Student: The target is a C2 domain-containing protein from Pentapetalae.

Target sequence: MENQLGLLRIRIVRGINLAIRDLRSSDPYVVVRMGKQKLKTRVVKKSVNPEWNEDLTLCVAEPILPIKLQVYDKDTFSRDDKMGDAELDIVPFIDAVRMTRFKNIPNGVIISRIIPSRKNCYSEESCIVYENGKVVQNAFVRLRNVECGEIELRLQWLDIPGSKNL

Starting minibinder: SAEERERIVAELLAELQAAAGFHTPEEREWFVDAFLNRAKHAGDDTEEIAAFTEGFVVLFERARQERLRREQQ

Predicted starting complex, target first:
Amino acid sequence: MENQLGLLRIRIVRGINLAIRDLRSSDPYVVVRMGKQKLKTRVVKKSVNPEWNEDLTLCVAEPILPIKLQVYDKDTFSRDDKMGDAELDIVPFIDAVRMTRFKNIPNGVIISRIIPSRKNCYSEESCIVYENGKVVQNAFVRLRNVECGEIELRLQWLDIPGSKNL
Amino acid sequence: SAEERERIVAELLAELQAAAGFHTPEEREWFVDAFLNRAKHAGDDTEEIAAFTEGFVVLFERARQERLRREQQ
């Protein structure tokens, strides 16, 4: 039995200026991995600025593993083409959740700021915020191994009603 | 197949609901929604669907035990 910490919801909001893989467009979808967990969004046809707005739910356990994103172009007759990938270190997010269990943090307070660097995929500053009793993080990530494209996403920690995990 | 996947998901959900012993209708709805959300996005891998079910059971049981301890205080 693994040491389960709780549930993490990642909302895949949209793609921004994604690479073209099918003539003048693409049919993108996102695969989200954490360890052996593998979840997918729906396919958005003929768009390089898809709006998925899909919540995917991940189980988080120790050791804490990164979230890996891989964007694909859906192809009906052949293997789907890759449209870039990204990796998110969620340790700062988990640390923020832990902090809210030990300290009384006011609503709307920024708990942590993560600055874009060579060591991460953020394309702009990402803040971890305590908002309406929940720890959330909004982020824009730059895709690697591709000529262009970003993903907008949101992380949220999920508590079972009447309980706090962590 | 898609039909087999749906059958397996329904069977797992029914077994979990029977085993979980929900305290409130809200707990049940939360659990069902989380499970179905996870299953919806897991694709065709029925072994993956079965594997994450065990993780949900562990988290739910832990939350239930913690709630019971608080109510005894």

All structures and binding effects here are computed predictions, not measurements.

I'm tempted to drop the binder mutant R70N. Would that mean missing a better binder?

Tutor: No, it's predicted to bind about the same. Arg70, in binder helix 3, hydrogen-bonds to the backbone of target Gly162, while asparagine finds no lasting partner. That bond seems dispensable, and the start remains the running best.

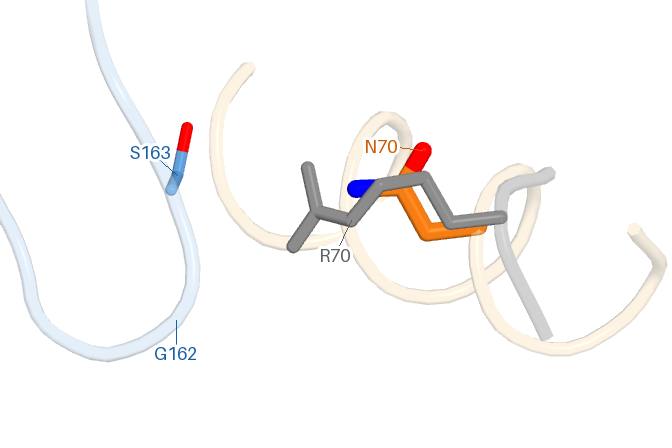
R70N near target Gly162 and Ser163, with the old side chain gray, the new one orange and target residues blue. Here and below, any dashes link polar atoms that lie close in one sampled model; a bond that most other predictions lack is treated as absent in the text.

Student: Would you classify R62I as affinity-enhancing, affinity-reducing or neutral?

Tutor: Affinity-reducing, by prediction. Arg62 in helix 3 hydrogen-bonds to the backbone of target Gln4, which an isoleucine side chain cannot do. That may explain the loss, but the mutant has no reliable pose to inspect.

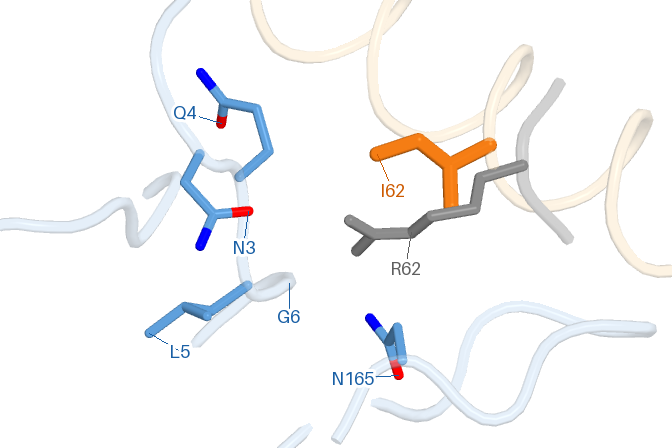
R62I with target Gln4, Leu5 and Gly6.

Student: Should I expect N37Y to leave binding intact, or change it?

Tutor: Expect a large change for the worse. Asn37 in helix 2 hydrogen-bonds to target Thr57 and to the backbone at Asp55 and Thr57. Tyrosine is probably too bulky for that arrangement, though the mutant can't be placed with confidence.

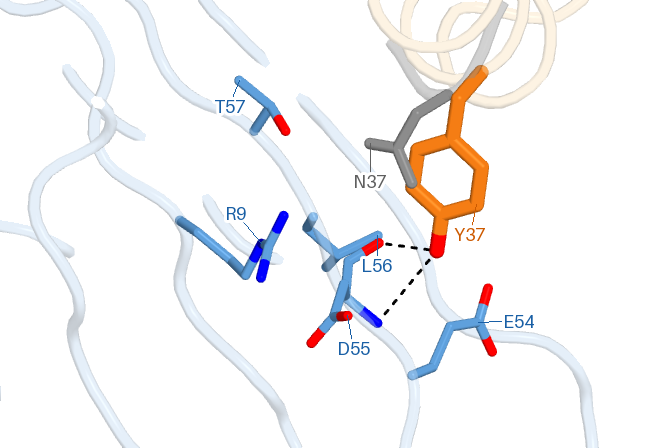
N37Y with target Asp55, Leu56 and Thr57.

Student: How would you describe the impact of W30F plus N37Q?

Tutor: Negative, the predictions say. In helix 2, Phe30 keeps tryptophan's contacts with target Leu7, Ile160 and Pro161 but loses Asp159. The binder's new Gln37 loses the bond to the target's Thr57 backbone, while binder His41 gains one to target Glu54. This pair alone can't tell us which mutation is responsible.

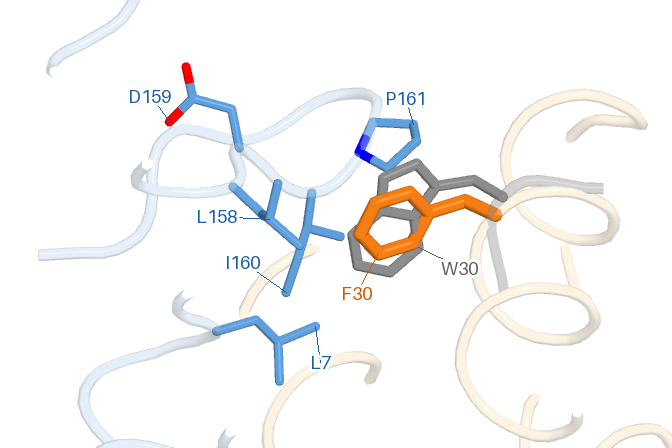
W30F with target Leu7, Asp159, Ile160 and Pro161.

Student: Does E27R with E48R help or hurt?

Tutor: It hurts predicted binding badly. Glu27 in helix 2 grazes target Pro161, and Glu48 in helix 3 rests against target Gln37. Arginine at 48 might be repelled by the target's nearby lysines, but with both charges reversed and no trustworthy pose, that's conjecture.

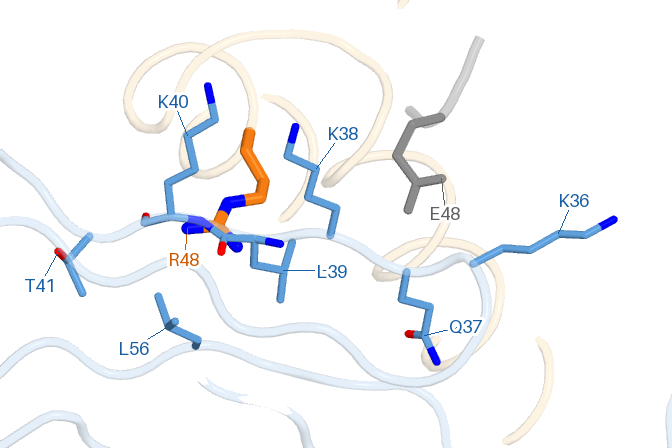
E48R laid onto the earlier design's pose, with target Lys36, Gln37, Lys38 and Lys40.

Student: Would I miss a better binder by dropping R38H?

Tutor: Yes, keep it; predicted binding is far better. Like arginine, His38 in helix 2 touches target Leu39 and hydrogen-bonds to the Thr57 backbone, though it gives up target Gln37 in this model. Binder Glu27 and Phe31 also settle against target Pro161. A compact ring may fit these strands better than a long, charged chain. This becomes the running best.

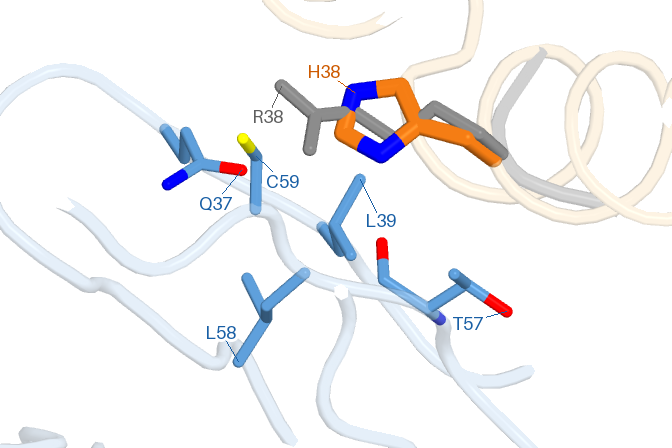
R38H with target Gln37, Leu39 and Thr57.

Student: On that background, how do you classify E27V with E66N?

Tutor: As reducing predicted affinity. Binder position 27 trades target Pro161 for Ile160, and binder Phe31 loses Pro161 too. In helix 3, Asn66 lacks the hydrogen bond and packing that Glu66 has with target Ser163. Either mutation could be the cause.

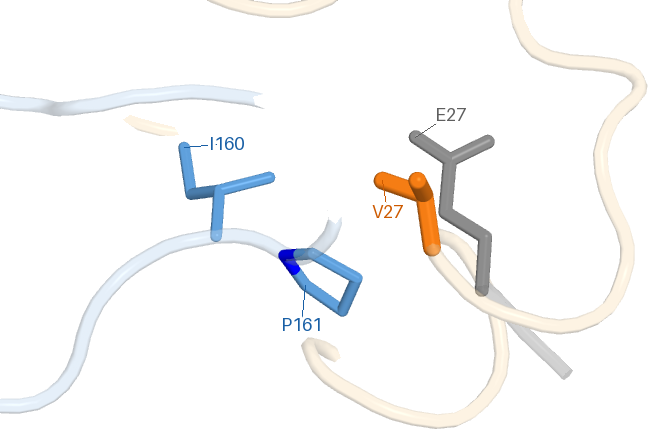
E27V with target Ile160 and Pro161.

Student: Should E48S with R67K leave binding intact, or change it?

Tutor: Change it for the better, as modelled. Ser48 keeps the contact with target Gln37, and also lies against Lys38 and hydrogen-bonds to its backbone. Binder Phe52 gains target Thr57 and Leu58. Position 67 in helix 3 only brushes target Gly162 either way. The contacts point toward serine without isolating it, and both mutations enter the running best.

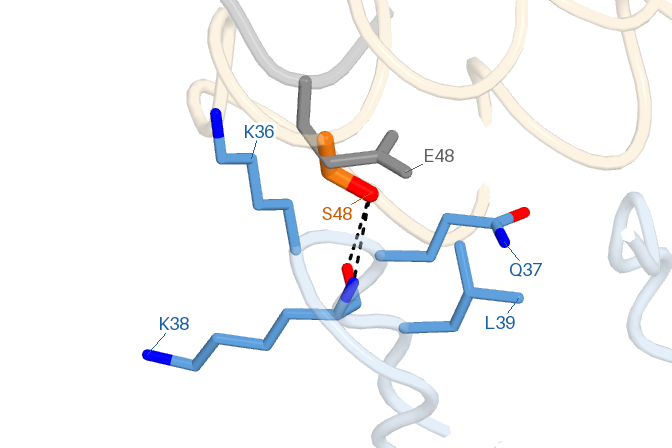
E48S with target Gln37 and Lys38.

Student: What's the impact of W30F alone now?

Tutor: Most likely negligible, by prediction, so Trp30 stays. Either ring covers target Leu7, Leu158, Ile160 and Pro161, a hydrophobic patch. This hints that N37Q causes the earlier pair's decline, although the background differs.

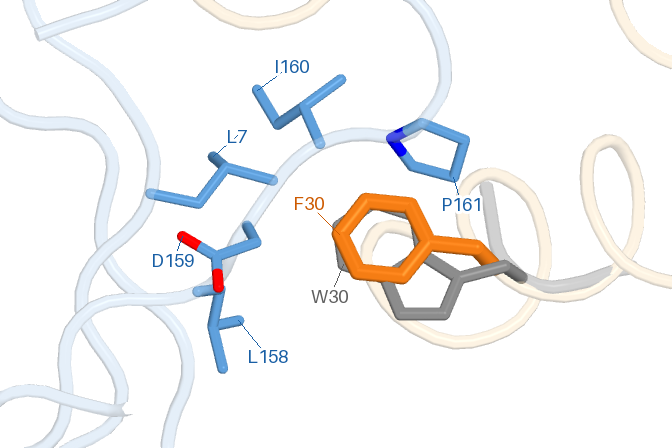
W30F with target Leu7, Leu158, Ile160 and Pro161.

Student: Does S48N help or hurt?

Tutor: It's predicted to hurt. Asparagine preserves the bond to the target's Lys38 backbone but loses serine's packing against Gln37 and Lys38. The close fit of a small side chain seems to matter beyond the hydrogen bond.

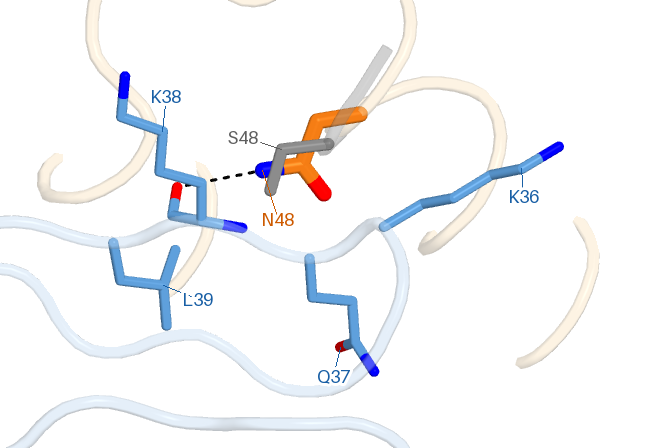
S48N with target Gln37 and Lys38.

Student: Suppose I leave out N37E. Am I passing up a better binder?

Tutor: No, computed binding is about the same, and Asn37 stays. Glutamate keeps a hydrogen bond to target Thr57 and forms a salt bridge with Arg9. However, it loses the backbone bonds and puts negative charge beside target Asp55, so the gains and costs may cancel.

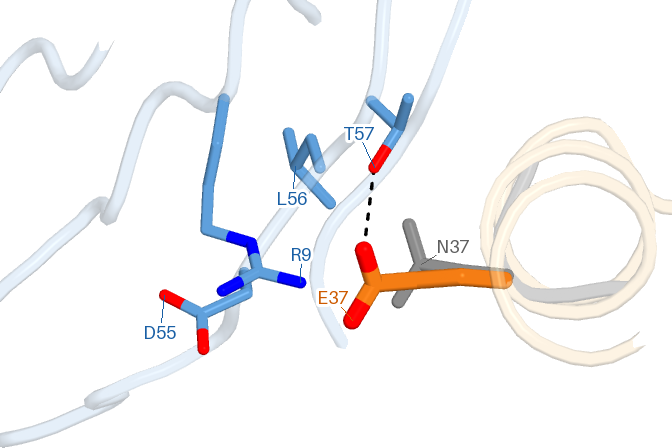
N37E with target Arg9, Asp55 and Thr57.

Student: Is A42I affinity-enhancing, affinity-reducing or neutral?

Tutor: Affinity-reducing in the predictions. Ala42 in helix 2 only skims target Lys38 and Leu39, whereas isoleucine presses against Leu39. Added contact doesn't explain a decline; perhaps the branched side chain fits poorly or suits the helix less well.

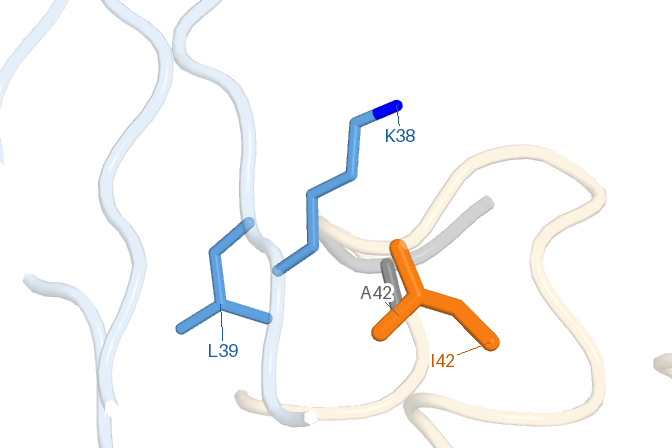
A42I with target Lys38 and Leu39.

Student: Should I expect H38F to alter binding?

Tutor: Expect it to stay about the same, so His38 remains. Both rings touch target Gln37 and Leu39 on this background. Binder positions 37 and 38 both lose their bonds to the target's Thr57 backbone, while binder Ala51 gains contact with target Lys36. Ring packing may therefore count for more than histidine's hydrogen bond.

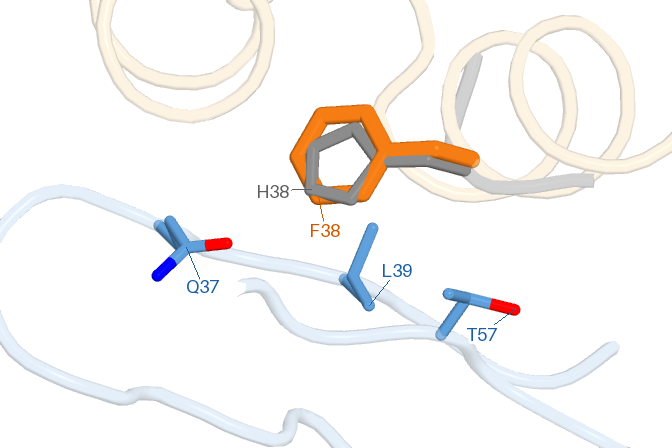
H38F with target Gln37, Leu39 and Thr57.

Student: How would you describe the effect of W30N with L59N?

Tutor: Negative, as computed. Asn30 lets go of the hydrophobic patch. Leu59 in helix 3 lies against target Gln4, Gly6, Leu7 and Ile160; in the mutant the pose shifts, and Asn59 meets target Leu5, Ala61 and Ile160 and bonds to the Val60 backbone. Lost nonpolar packing is a plausible cause, though I can't apportion it between the mutations.

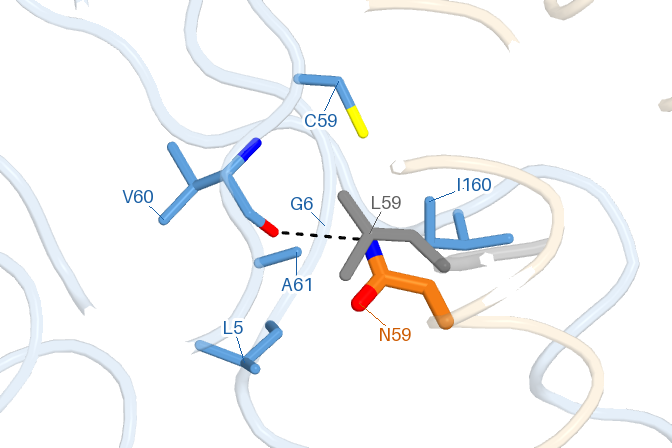
L59N, with the old binder laid onto the new pose, near target Leu5, Val60, Ala61 and Ile160.

Student: Does E27L with L59V help or hurt?

Tutor: It hurts modelled binding. Of leucine's target partners, the shorter Val59 retains only Gly6. Leu27 scarcely reaches target Pro161, which Glu27 rests against, and binder Phe31 loses target Ile160 and Pro161. Thinner packing at either site could be responsible.

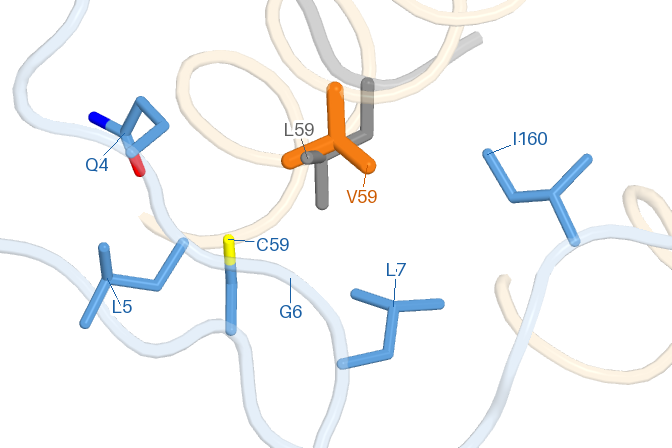
L59V with target Gln4, Gly6, Leu7 and Ile160.

Student: I'm tempted to drop F60I. Would I miss a better binder?

Tutor: Yes, it's predicted to bind better and becomes the running best. Neither residue at this helix 3 position makes sustained contact with the target, so direct contacts don't explain it. Binder Phe56 gains target Ile160, which suggests an indirect adjustment.

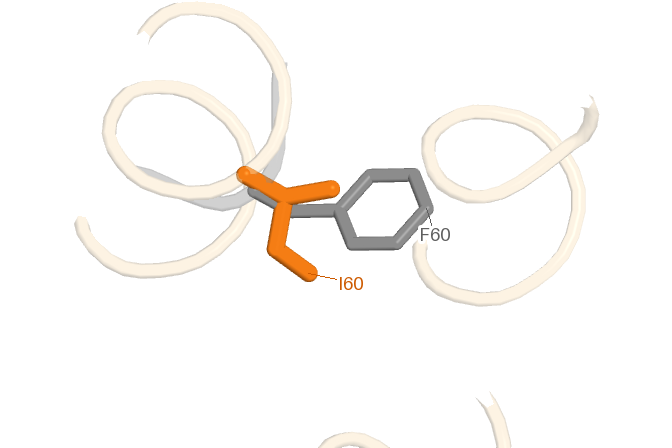
F60I, with no target residue close enough to be drawn.

Student: Which design comes out best overall?

Tutor: The one carrying R38H, E48S, F60I and R67K. Its interface is modelled with confidence, and its predicted binding is far better than the start's.

Its sequence: SAEERERIVAELLAELQAAAGFHTPEEREWFVDAFLNHAKHAGDDTESIAAFTEGFVVLIERARQEKLRREQQ

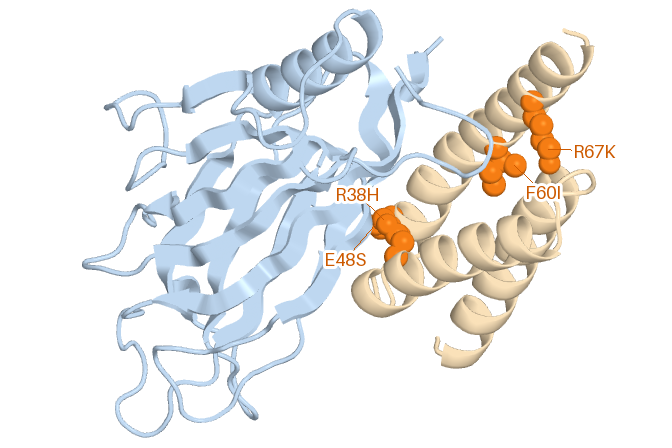
The final complex, with the target pale blue, the binder pale orange and side chains that differ from the start as orange spheres.

Student: So what does this target want from a binder?

Tutor: The predictions favor hydrophobic cover for target Leu7, Ile160 and Pro161. The binder supplies it with tryptophan or phenylalanine at 30, supported by Phe31, Phe52, Phe56 and Leu59.

Along the target's strands, they favor close fit and backbone hydrogen bonds: on the binder, asparagine at 37, with glutamate tolerated, a histidine or phenylalanine ring at 38, serine at 48 and arginine at 62. Binder His41 also bonds to the target backbone and Asp45 forms a salt bridge with target Lys38, though neither is varied here. Away from direct contact, isoleucine is preferred to phenylalanine at binder position 60.

They argue against giving the binder Tyr37, Arg38, Ile42, Asn48 or Ile62. On the less certain evidence of paired mutations, they also disfavor glutamine at 37, arginines at 27 and 48, aliphatic residues at 27, asparagine at 30, 59 or 66, and valine at 59.